The target is a DUF4326 domain-containing protein from Pithoviruses.

Target sequence: MEPDRTPQLTFRIIPKPIILGKCQPPTLINLKGQKNILGPELEKGPSNLIYIGRQMYMGGWKLPKSKWYNPYSVKKYGLASAISCYRLHITNNTNLLDSLSELNGKILACWCHPKLCHGDILIELFNLYVVQYLDDTDQ

Starting nanobody, numbered sequentially along the chain: QVQLVESGGGLVQSGDSLRLSCTASGRISGLLILGWYRQAPGKRRELVADIYRLGLLLYADSVKGRFTISRDNTKDTVYLQMNSLKPEDTAVYYCNAYNLRLRQEYWGKGTQVTVSS

Folding the sequences together gives this model.
């Protein structure tokens, strides 16, 4: 439980999210047992499937590290801290925040669902940042 | 400017319950994530519980099953129900909020919880 909790002091206006088409929060799937159906690079899966995990080249998988991976391992930090620090990781990174709208309509592929993981944070942040921002400004 | 006001702390006996409240006020336009942290003397501030808008709840392992975080969106208020309190729960409890638009984190002044054996 050692991440720096000091917020960045630099303020900036975060850009309005851009959503093409209908606003649809992302969902989660677990990749365990799905390699034959989805392919080792997810190349046989639906076009809205995106990987959100760490680099995975074991078991015949060929998945590079996702920009959405959680750098805080549950083994080292425990589940609650790994997830809390992941939230800070996303919210303190302007590029990742600005990219949350890319998750619109996407199926997030992980290794943990339905168990709690960083994918659940991405869904929460999408709702909070993208959905509520658009609702607040669509008056 | 967000102001966080905690209440409900106090001195209790081991096994007792307390309910902490935190109300956010001021410039609350923006996207807030709310939670509770605590700091015991000589220790680092640690997560107790977070609550997210879609209902995701995070609890530190040390409080699971004993503490319950909840939210009243109509009052911008977050509660921490603390049951089966132990001396090791003795700490200053801080309400925490994060405004996504401003990338700004806010802390309350804290409320002391003291659990005697």
């Amino acid at each position: 439980m050692e991440p720096d909790r000091t917020p960045q002091l630099t303020f900036r206006i975060i850009p309005k999210p851009i959503i093409l088409g209908k606003c649809q929060p992302p969902t989660l799937i677990n990749l365990k047992g799905q390699k034959n159906i989805l392919g080792p690079e997810l190349e046989k899966g639906p076009s809205n499937l995106i990987y959100i995990g760490r680099q995975m080249y074991m078991g015949g998988w060929k998945l590079p590290k996702s920009k959405w991976y959680n750098p805080y391992s549950v083994k080292k930090y425990g589940l609650a801290s790994a997830i809390s620090c992941y939230r800070l990781h996303i919210t303190n990174n302007t590029n990742l925040l600005d990219s949350l709208s890319e998750l619109n309509g996407k199926i997030l592929a992980c290794w943990c669902h339905p168990k709690l993981c960083h994918g659940d944070i991405l869904i929460e942040l999408f709702n909070l940042y993208v959905v509520q921002y658009l609702d607040d400004t669509d008056q | 400017q967000v102001q966080l006001v905690e209440s409900g702390g106090g001195l209790v006996q081991s096994g007792d319950s307390l309910r902490l409240s935190c109300t956010a006020s001021g410039r609350i336009s923006g996207l807030l994530i709310l939670g509770w942290y605590r700091q015991a003397p000589g220790k680092r501030r640690e997560l107790v519980a977070d609550i997210y808008r879609l209902g995701l709840l995070l609890y530190a392992d040390s409080v699971k099953g004993r503490f319950t975080i909840s939210r009243d969106n109509t009052k911008d208020t977050v509660y921490l129900q603390m049951n089966s309190l132990k001396p090791e729960d003795t700490a200053v409890y801080y309400c925490n909020a994060y405004n996504l638009r401003l990338r700004q984190e806010y802390w309350g002044k804290g409320t002391q919880v003291t659990v005697s054996s």

Every structure and binding outcome described here is computed, not measured.

## Leu56→His

The starting nanobody is our first template, the design to beat. Its CDR2 residue Leu56 packs against target Leu116, Ile121 and Glu124, and hydrogen-bonds to Glu124 through its backbone. Does Leu56→His make the predicted association less stable?

Yes, it does, and no reliable pose emerges. A polar ring probably suits this partly hydrophobic patch less well than leucine.

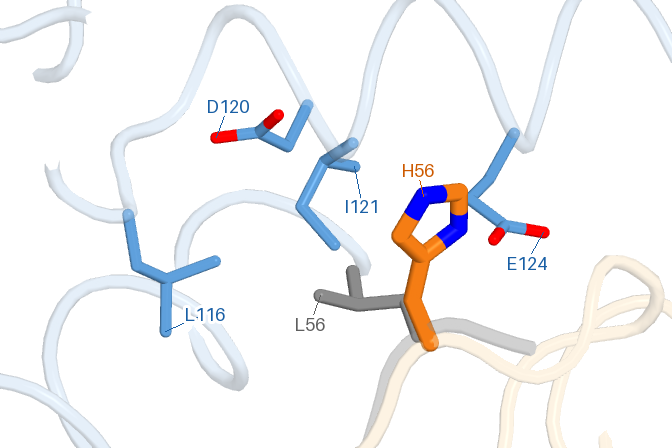
Leu56→His is overlaid on the template's pose by target Leu116, Ile121 and Glu124, with the old side chain gray, the new one orange and target residues blue. Each close-up shows one of several predicted models, with close polar atoms joined by dashes; the text counts only contacts that most of the models share.

## Asp50→Thr

Asp50, also in CDR2, only grazes target Ser84. Is the Asp50→Thr variant predicted to be a stronger binder?

No, a weaker one, with an uncertain placement. So faint a contact hardly explains this, though the lost negative charge may matter on a surface that includes target Arg87.

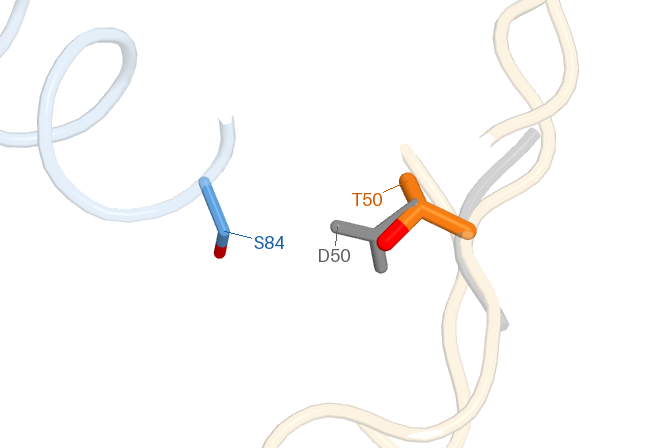
Asp50→Thr is shown with target Ser84.

## Arg53→Tyr + Leu58→Pro

Binder Arg53 lies against target Leu128, hydrogen-bonds to Gln132 and reaches Glu124 with its backbone. Binder Leu58 covers target Ile83, Ser84 and Leu116. Does Arg53→Tyr + Leu58→Pro leave the predicted affinity intact?

No, it drops, and the complex cannot be modelled with confidence. Proline may distort the backbone and sacrifice packing, but either mutation could be responsible.

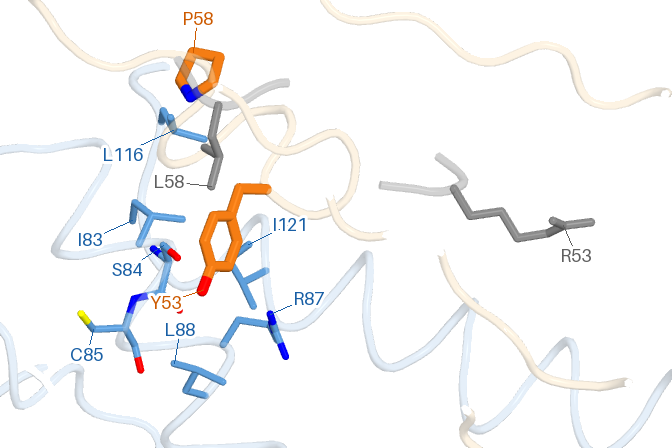
Arg53→Tyr + Leu58→Pro is overlaid on the template's pose near target Ile83, Ser84 and Leu116.

## Gly55→His + Leu100→Met

Binder Gly55 just brushes target Glu124, while Leu100 in CDR3 rests on target Thr91, Leu128 and Tyr129. True or false: with Gly55→His + Leu100→Met, predicted binding falls short of the template's.

True, and no dependable pose is found. The CDR2 turn may need glycine's flexibility, or methionine may fit less snugly; this pairing cannot tell us which.

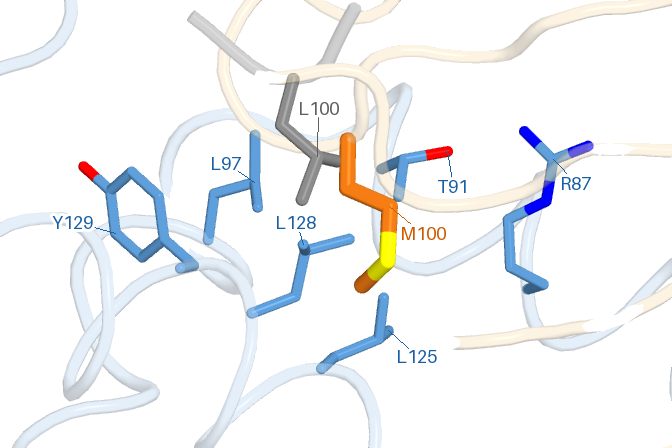
Leu100→Met is overlaid on the template's pose among target Thr91, Leu128 and Tyr129.

## Tyr98→Trp + Gln104→Glu

In CDR3, Tyr98 packs on target Thr91 and hydrogen-bonds to its backbone, and Gln104 leans on target Phe11. Should we expect Tyr98→Trp + Gln104→Glu to change binding?

No, predicted binding is about the same, so we keep the template. Trp98 loses the hydrogen bond but spreads over target Arg87, Leu88 and Thr91, while Glu104 scarcely reaches Phe11. Binder Asp50 gains a salt bridge to Arg87. Gains and losses may simply cancel.

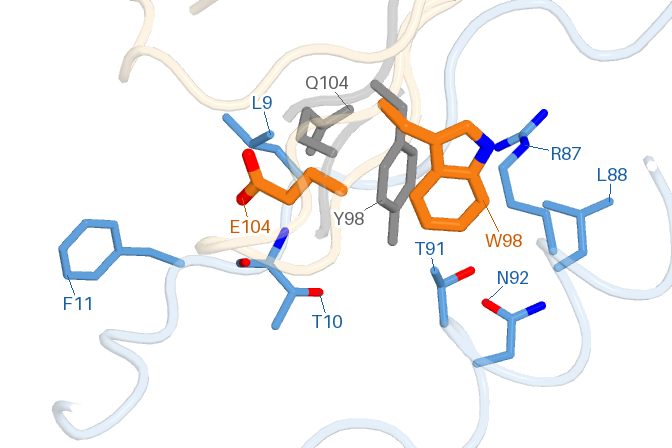
Tyr98→Trp + Gln104→Glu is shown with target Phe11, Arg87, Leu88 and Thr91.

## Leu56→Thr + Leu100→Trp

Recall that binder Leu56 sits on target Leu116, Ile121 and Glu124, and Leu100 on Thr91, Leu128 and Tyr129. Is Leu56→Thr + Leu100→Trp predicted to bind better than the template, worse, or the same?

Worse, with no convincing pose. Threonine offers less hydrophobic surface and tryptophan may be too bulky, but their effects cannot be separated.

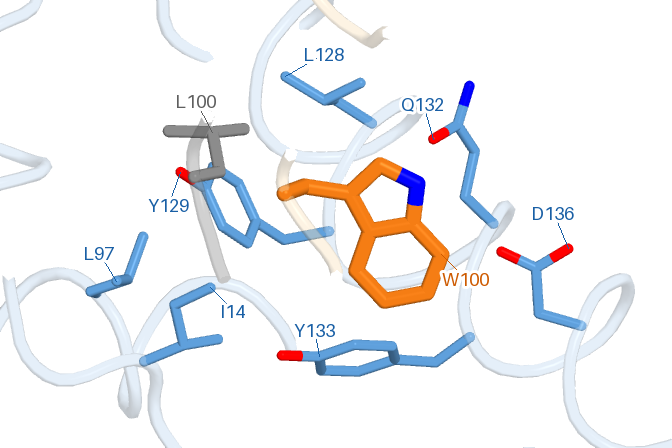
Leu100→Trp is shown with target Leu128, Tyr129, Gln132 and Tyr133.

## Leu54→Arg

Binder Leu54 lies along a target helix at Ile123, Glu124 and Asn127, its backbone hydrogen-bonded to Glu124. Does Leu54→Arg destabilize the modelled association?

Yes, and the pose becomes uncertain. Although Glu124 offers an opposite charge, a long, charged side chain is probably hard to accommodate here.

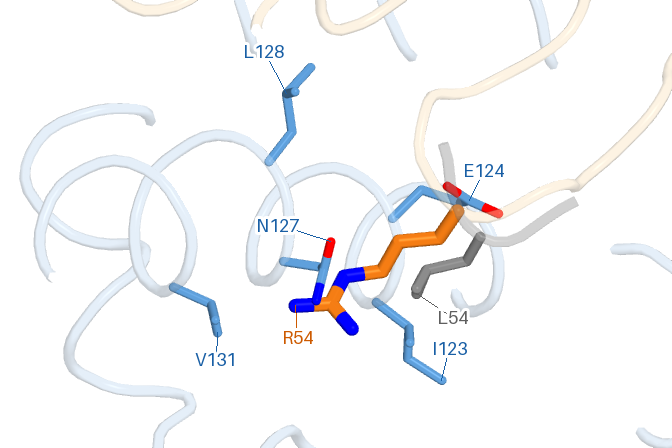
Leu54→Arg is overlaid on the template's pose beside target Ile123, Glu124 and Asn127.

## Glu105→Asp

Glu105, in CDR3, packs against Pro7 near the target's N-terminus. Does Glu105→Asp give a stronger predicted binder?

Yes, far stronger, and this variant becomes the template. Asp105 packs against target Arg5 and forms a salt bridge with it. Binder Leu32 settles onto target Arg87 and Glu124, while binder Arg103 lets go of Thr94 and Leu97. The shorter acid may place its charge better and help the neighboring loops seat.

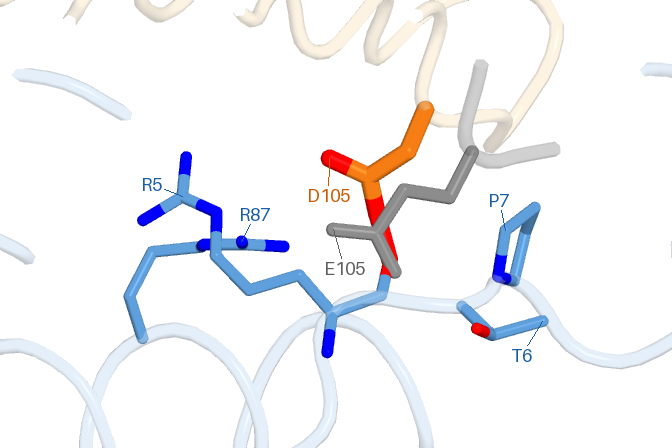
Glu105→Asp is shown with target Arg5, Pro7 and Arg87.

## Ile33→Val + Gln104→Lys

In the new template, Ile33 of CDR1 packs on target Arg87, and binder Gln104 hardly meets target Pro7. Is the computed affinity unchanged by Ile33→Val + Gln104→Lys?

No, it increases, and we carry both mutations forward. Val33 only skims Arg87, and Lys104 has no lasting target contact. The pose shifts, bringing framework Leu47 onto target Ala80. The benefit may come from that reseating, but neither mutation can be credited alone.

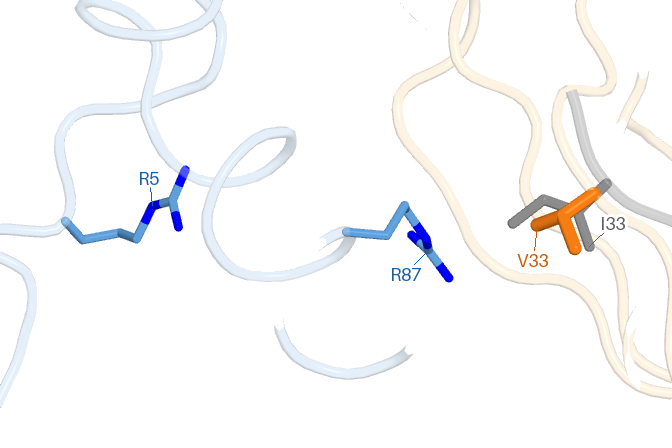
Ile33→Val is shown with target Arg5 and Arg87.

## Leu56→Arg

Binder Leu56 now touches target Asp120 as well as Leu116, Ile121 and Glu124. True or false: with Leu56→Arg, the nanobody is expected to bind less well than the template.

True, far less well, and it has no trustworthy pose. Despite the nearby acids, this position seems to need leucine's hydrophobic shape more than a positive charge.

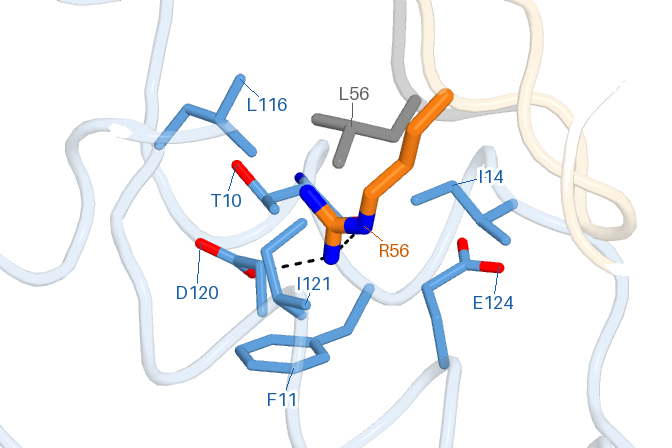
Leu56→Arg is shown with target Leu116, Asp120, Ile121 and Glu124.

## Leu56→Val + Leu100→Ile

Binder Leu56 has those same neighbors, and Leu100 nestles against target Thr91, Leu125, Leu128 and Tyr129. Should we expect Leu56→Val + Leu100→Ile to preserve binding or change it?

Change it: the prediction is much worse. Val56 keeps its backbone hydrogen bond but loses target Asp120 and Ile121, Ile100 loses Leu125, and binder Leu58 trades Ser84 for Ala80. New hydrogen bonds from binder Gly55 to Glu124 and Tyr98 to Thr91 do not compensate. Branching close to the backbone probably costs reach at one or both positions.

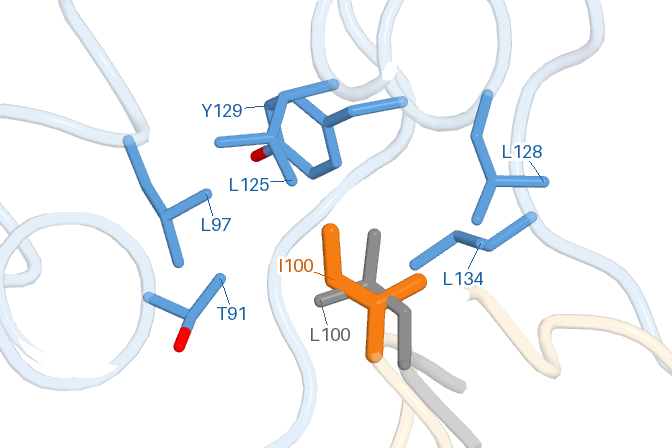
Leu100→Ile is shown with target Thr91, Leu125, Leu128 and Tyr129.

## Tyr52→Val

Tyr52 in CDR2 spans two target helices, touching Arg87 on one and Ile121 and Glu124 on the other. How does Tyr52→Val compare with the template in predicted binding?

It is far worse, and no clear pose is found. Valine is presumably too small to bridge the helices as the aromatic ring does.

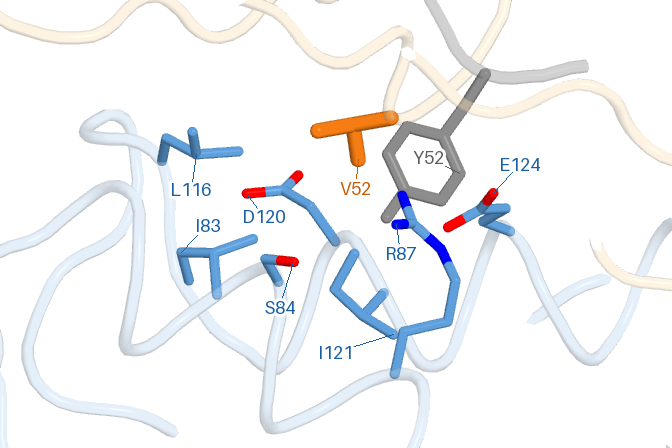
Tyr52→Val is shown with target Arg87, Ile121 and Glu124.

## Arg53→His

Binder Arg53 still packs on target Leu128 and hydrogen-bonds to Gln132 and, through its backbone, to Glu124. Does Arg53→His make the predicted association less stable?

No, it becomes more stable, and this variant is the new template. His53 keeps the Glu124 and Leu128 contacts but gives up Gln132. Binder Leu56 also loses target Ile121, and Leu100 loses Thr91. These losses do not explain the gain, though a compact ring may sit on Leu128 with less flexibility to surrender.

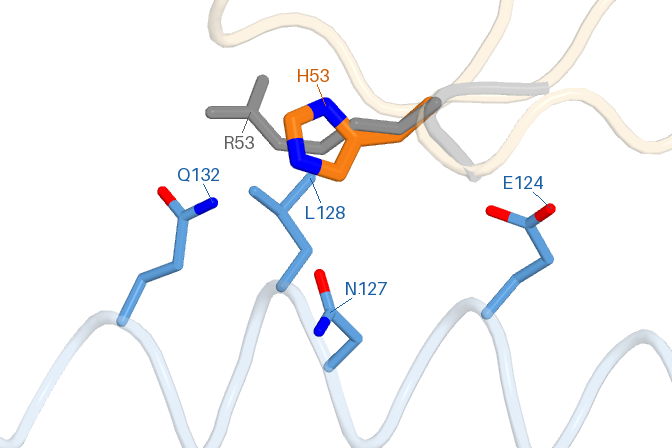
Arg53→His is shown with target Glu124, Leu128 and Gln132.

## Leu54→Ser

Binder Leu54 continues to rest on target Ile123, Glu124 and Asn127, with its backbone bond to Glu124. Is Leu54→Ser predicted to bind more strongly?

No, about as well, so the template stays. Ser54 hydrogen-bonds to Glu124 and the pose shifts: binder His53 and Leu56 lose their backbone bonds to Glu124, and Leu56 leaves Asp120. Leucine's packing here seems replaceable by a small hydrogen-bond donor, although arginine was poorly tolerated.

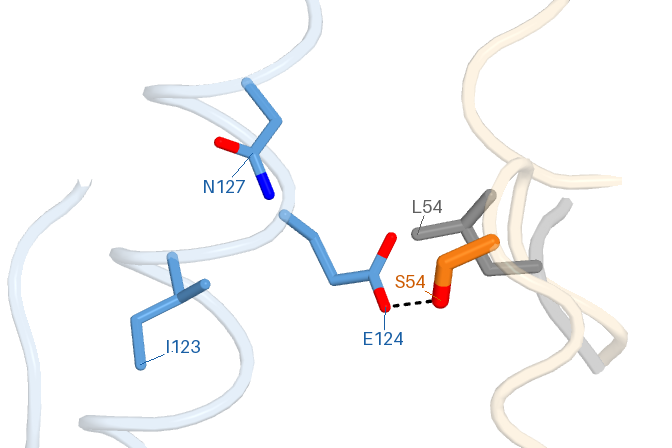
Leu54→Ser is shown with target Ile123, Glu124 and Asn127.

## Asp105→Tyr

In the current template, binder Asp105 no longer pairs with target Arg5 and makes only glancing contact with Arg87. Does Asp105→Tyr leave the predicted affinity intact?

No, it falls sharply. Yet Tyr105 hydrogen-bonds to target Arg87 and packs on Leu88, and binder Val33, Asp50 and Tyr52 all gain contacts with Arg87. Meanwhile, binder Tyr98 loses Arg87 and Leu58 loses Ser84. The contacts alone do not explain the drop; perhaps the ring crowds Arg87 where a small acid complements it.

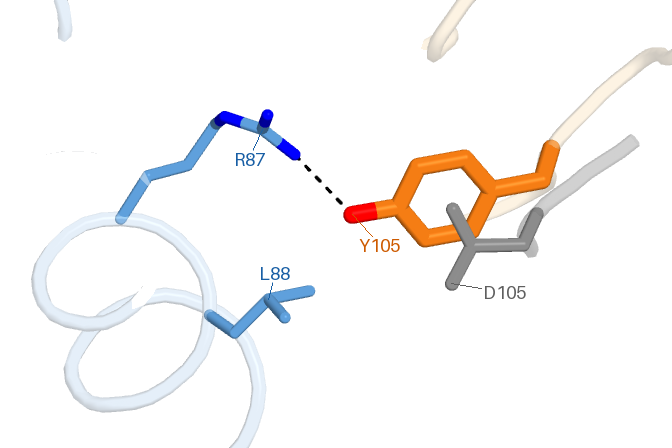
Asp105→Tyr is shown with target Arg87 and Leu88.

## What this target wants

The best design carries Ile33→Val + Arg53→His + Gln104→Lys + Glu105→Asp. It has a confidently modelled interface and is predicted to bind far better than the starting nanobody.

Its sequence: QVQLVESGGGLVQSGDSLRLSCTASGRISGLLVLGWYRQAPGKRRELVADIYHLGLLLYADSVKGRFTISRDNTKDTVYLQMNSLKPEDTAVYYCNAYNLRLRKDYWGKGTQVTVSS

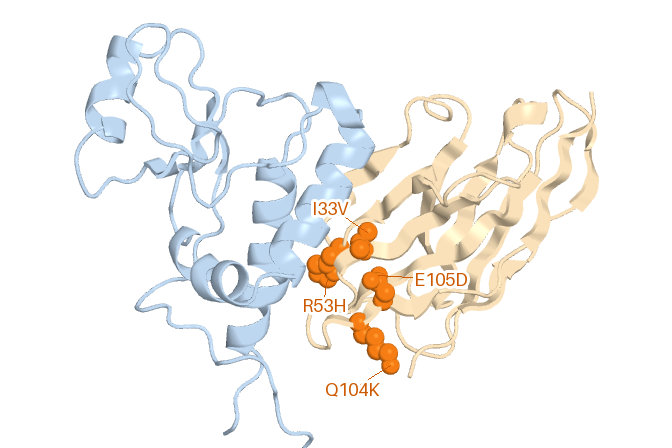
The final complex shows the target in pale blue, the binder in pale orange and side chains that differ from the start as orange spheres.

The predictions favor hydrophobic and aromatic packing across the target helices that carry Arg87 and Glu124. On the binder, that means the ring of Tyr52 between them, Leu56 against target Leu116, and backbone hydrogen bonds from positions 53, 54 and 56 to Glu124. Histidine is preferred to arginine at 53, while 54 accepts leucine or serine.

Around this core, binder Leu32 and Leu100 cover target Leu125 and Leu128, Leu58 covers Ile83, Ser84 and Leu116, and Tyr98 lies on Arg87 and Thr91. Leu58 and Leu100 look worth keeping, though they were changed only alongside other residues. Binder Arg101 adds a salt bridge to target Asp136, and Arg103 hydrogen-bonds to Thr91 and Thr94. The predictions also favor aspartate at binder positions 50 and 105 despite their light contacts, and Val33 with Lys104 as a pair.

They argue against replacing Leu56, shrinking Tyr52, placing arginine at 54 or 56 merely because target acids are near, or trading Asp105 for a bulky ring. Added contacts alone do not guarantee better predicted binding.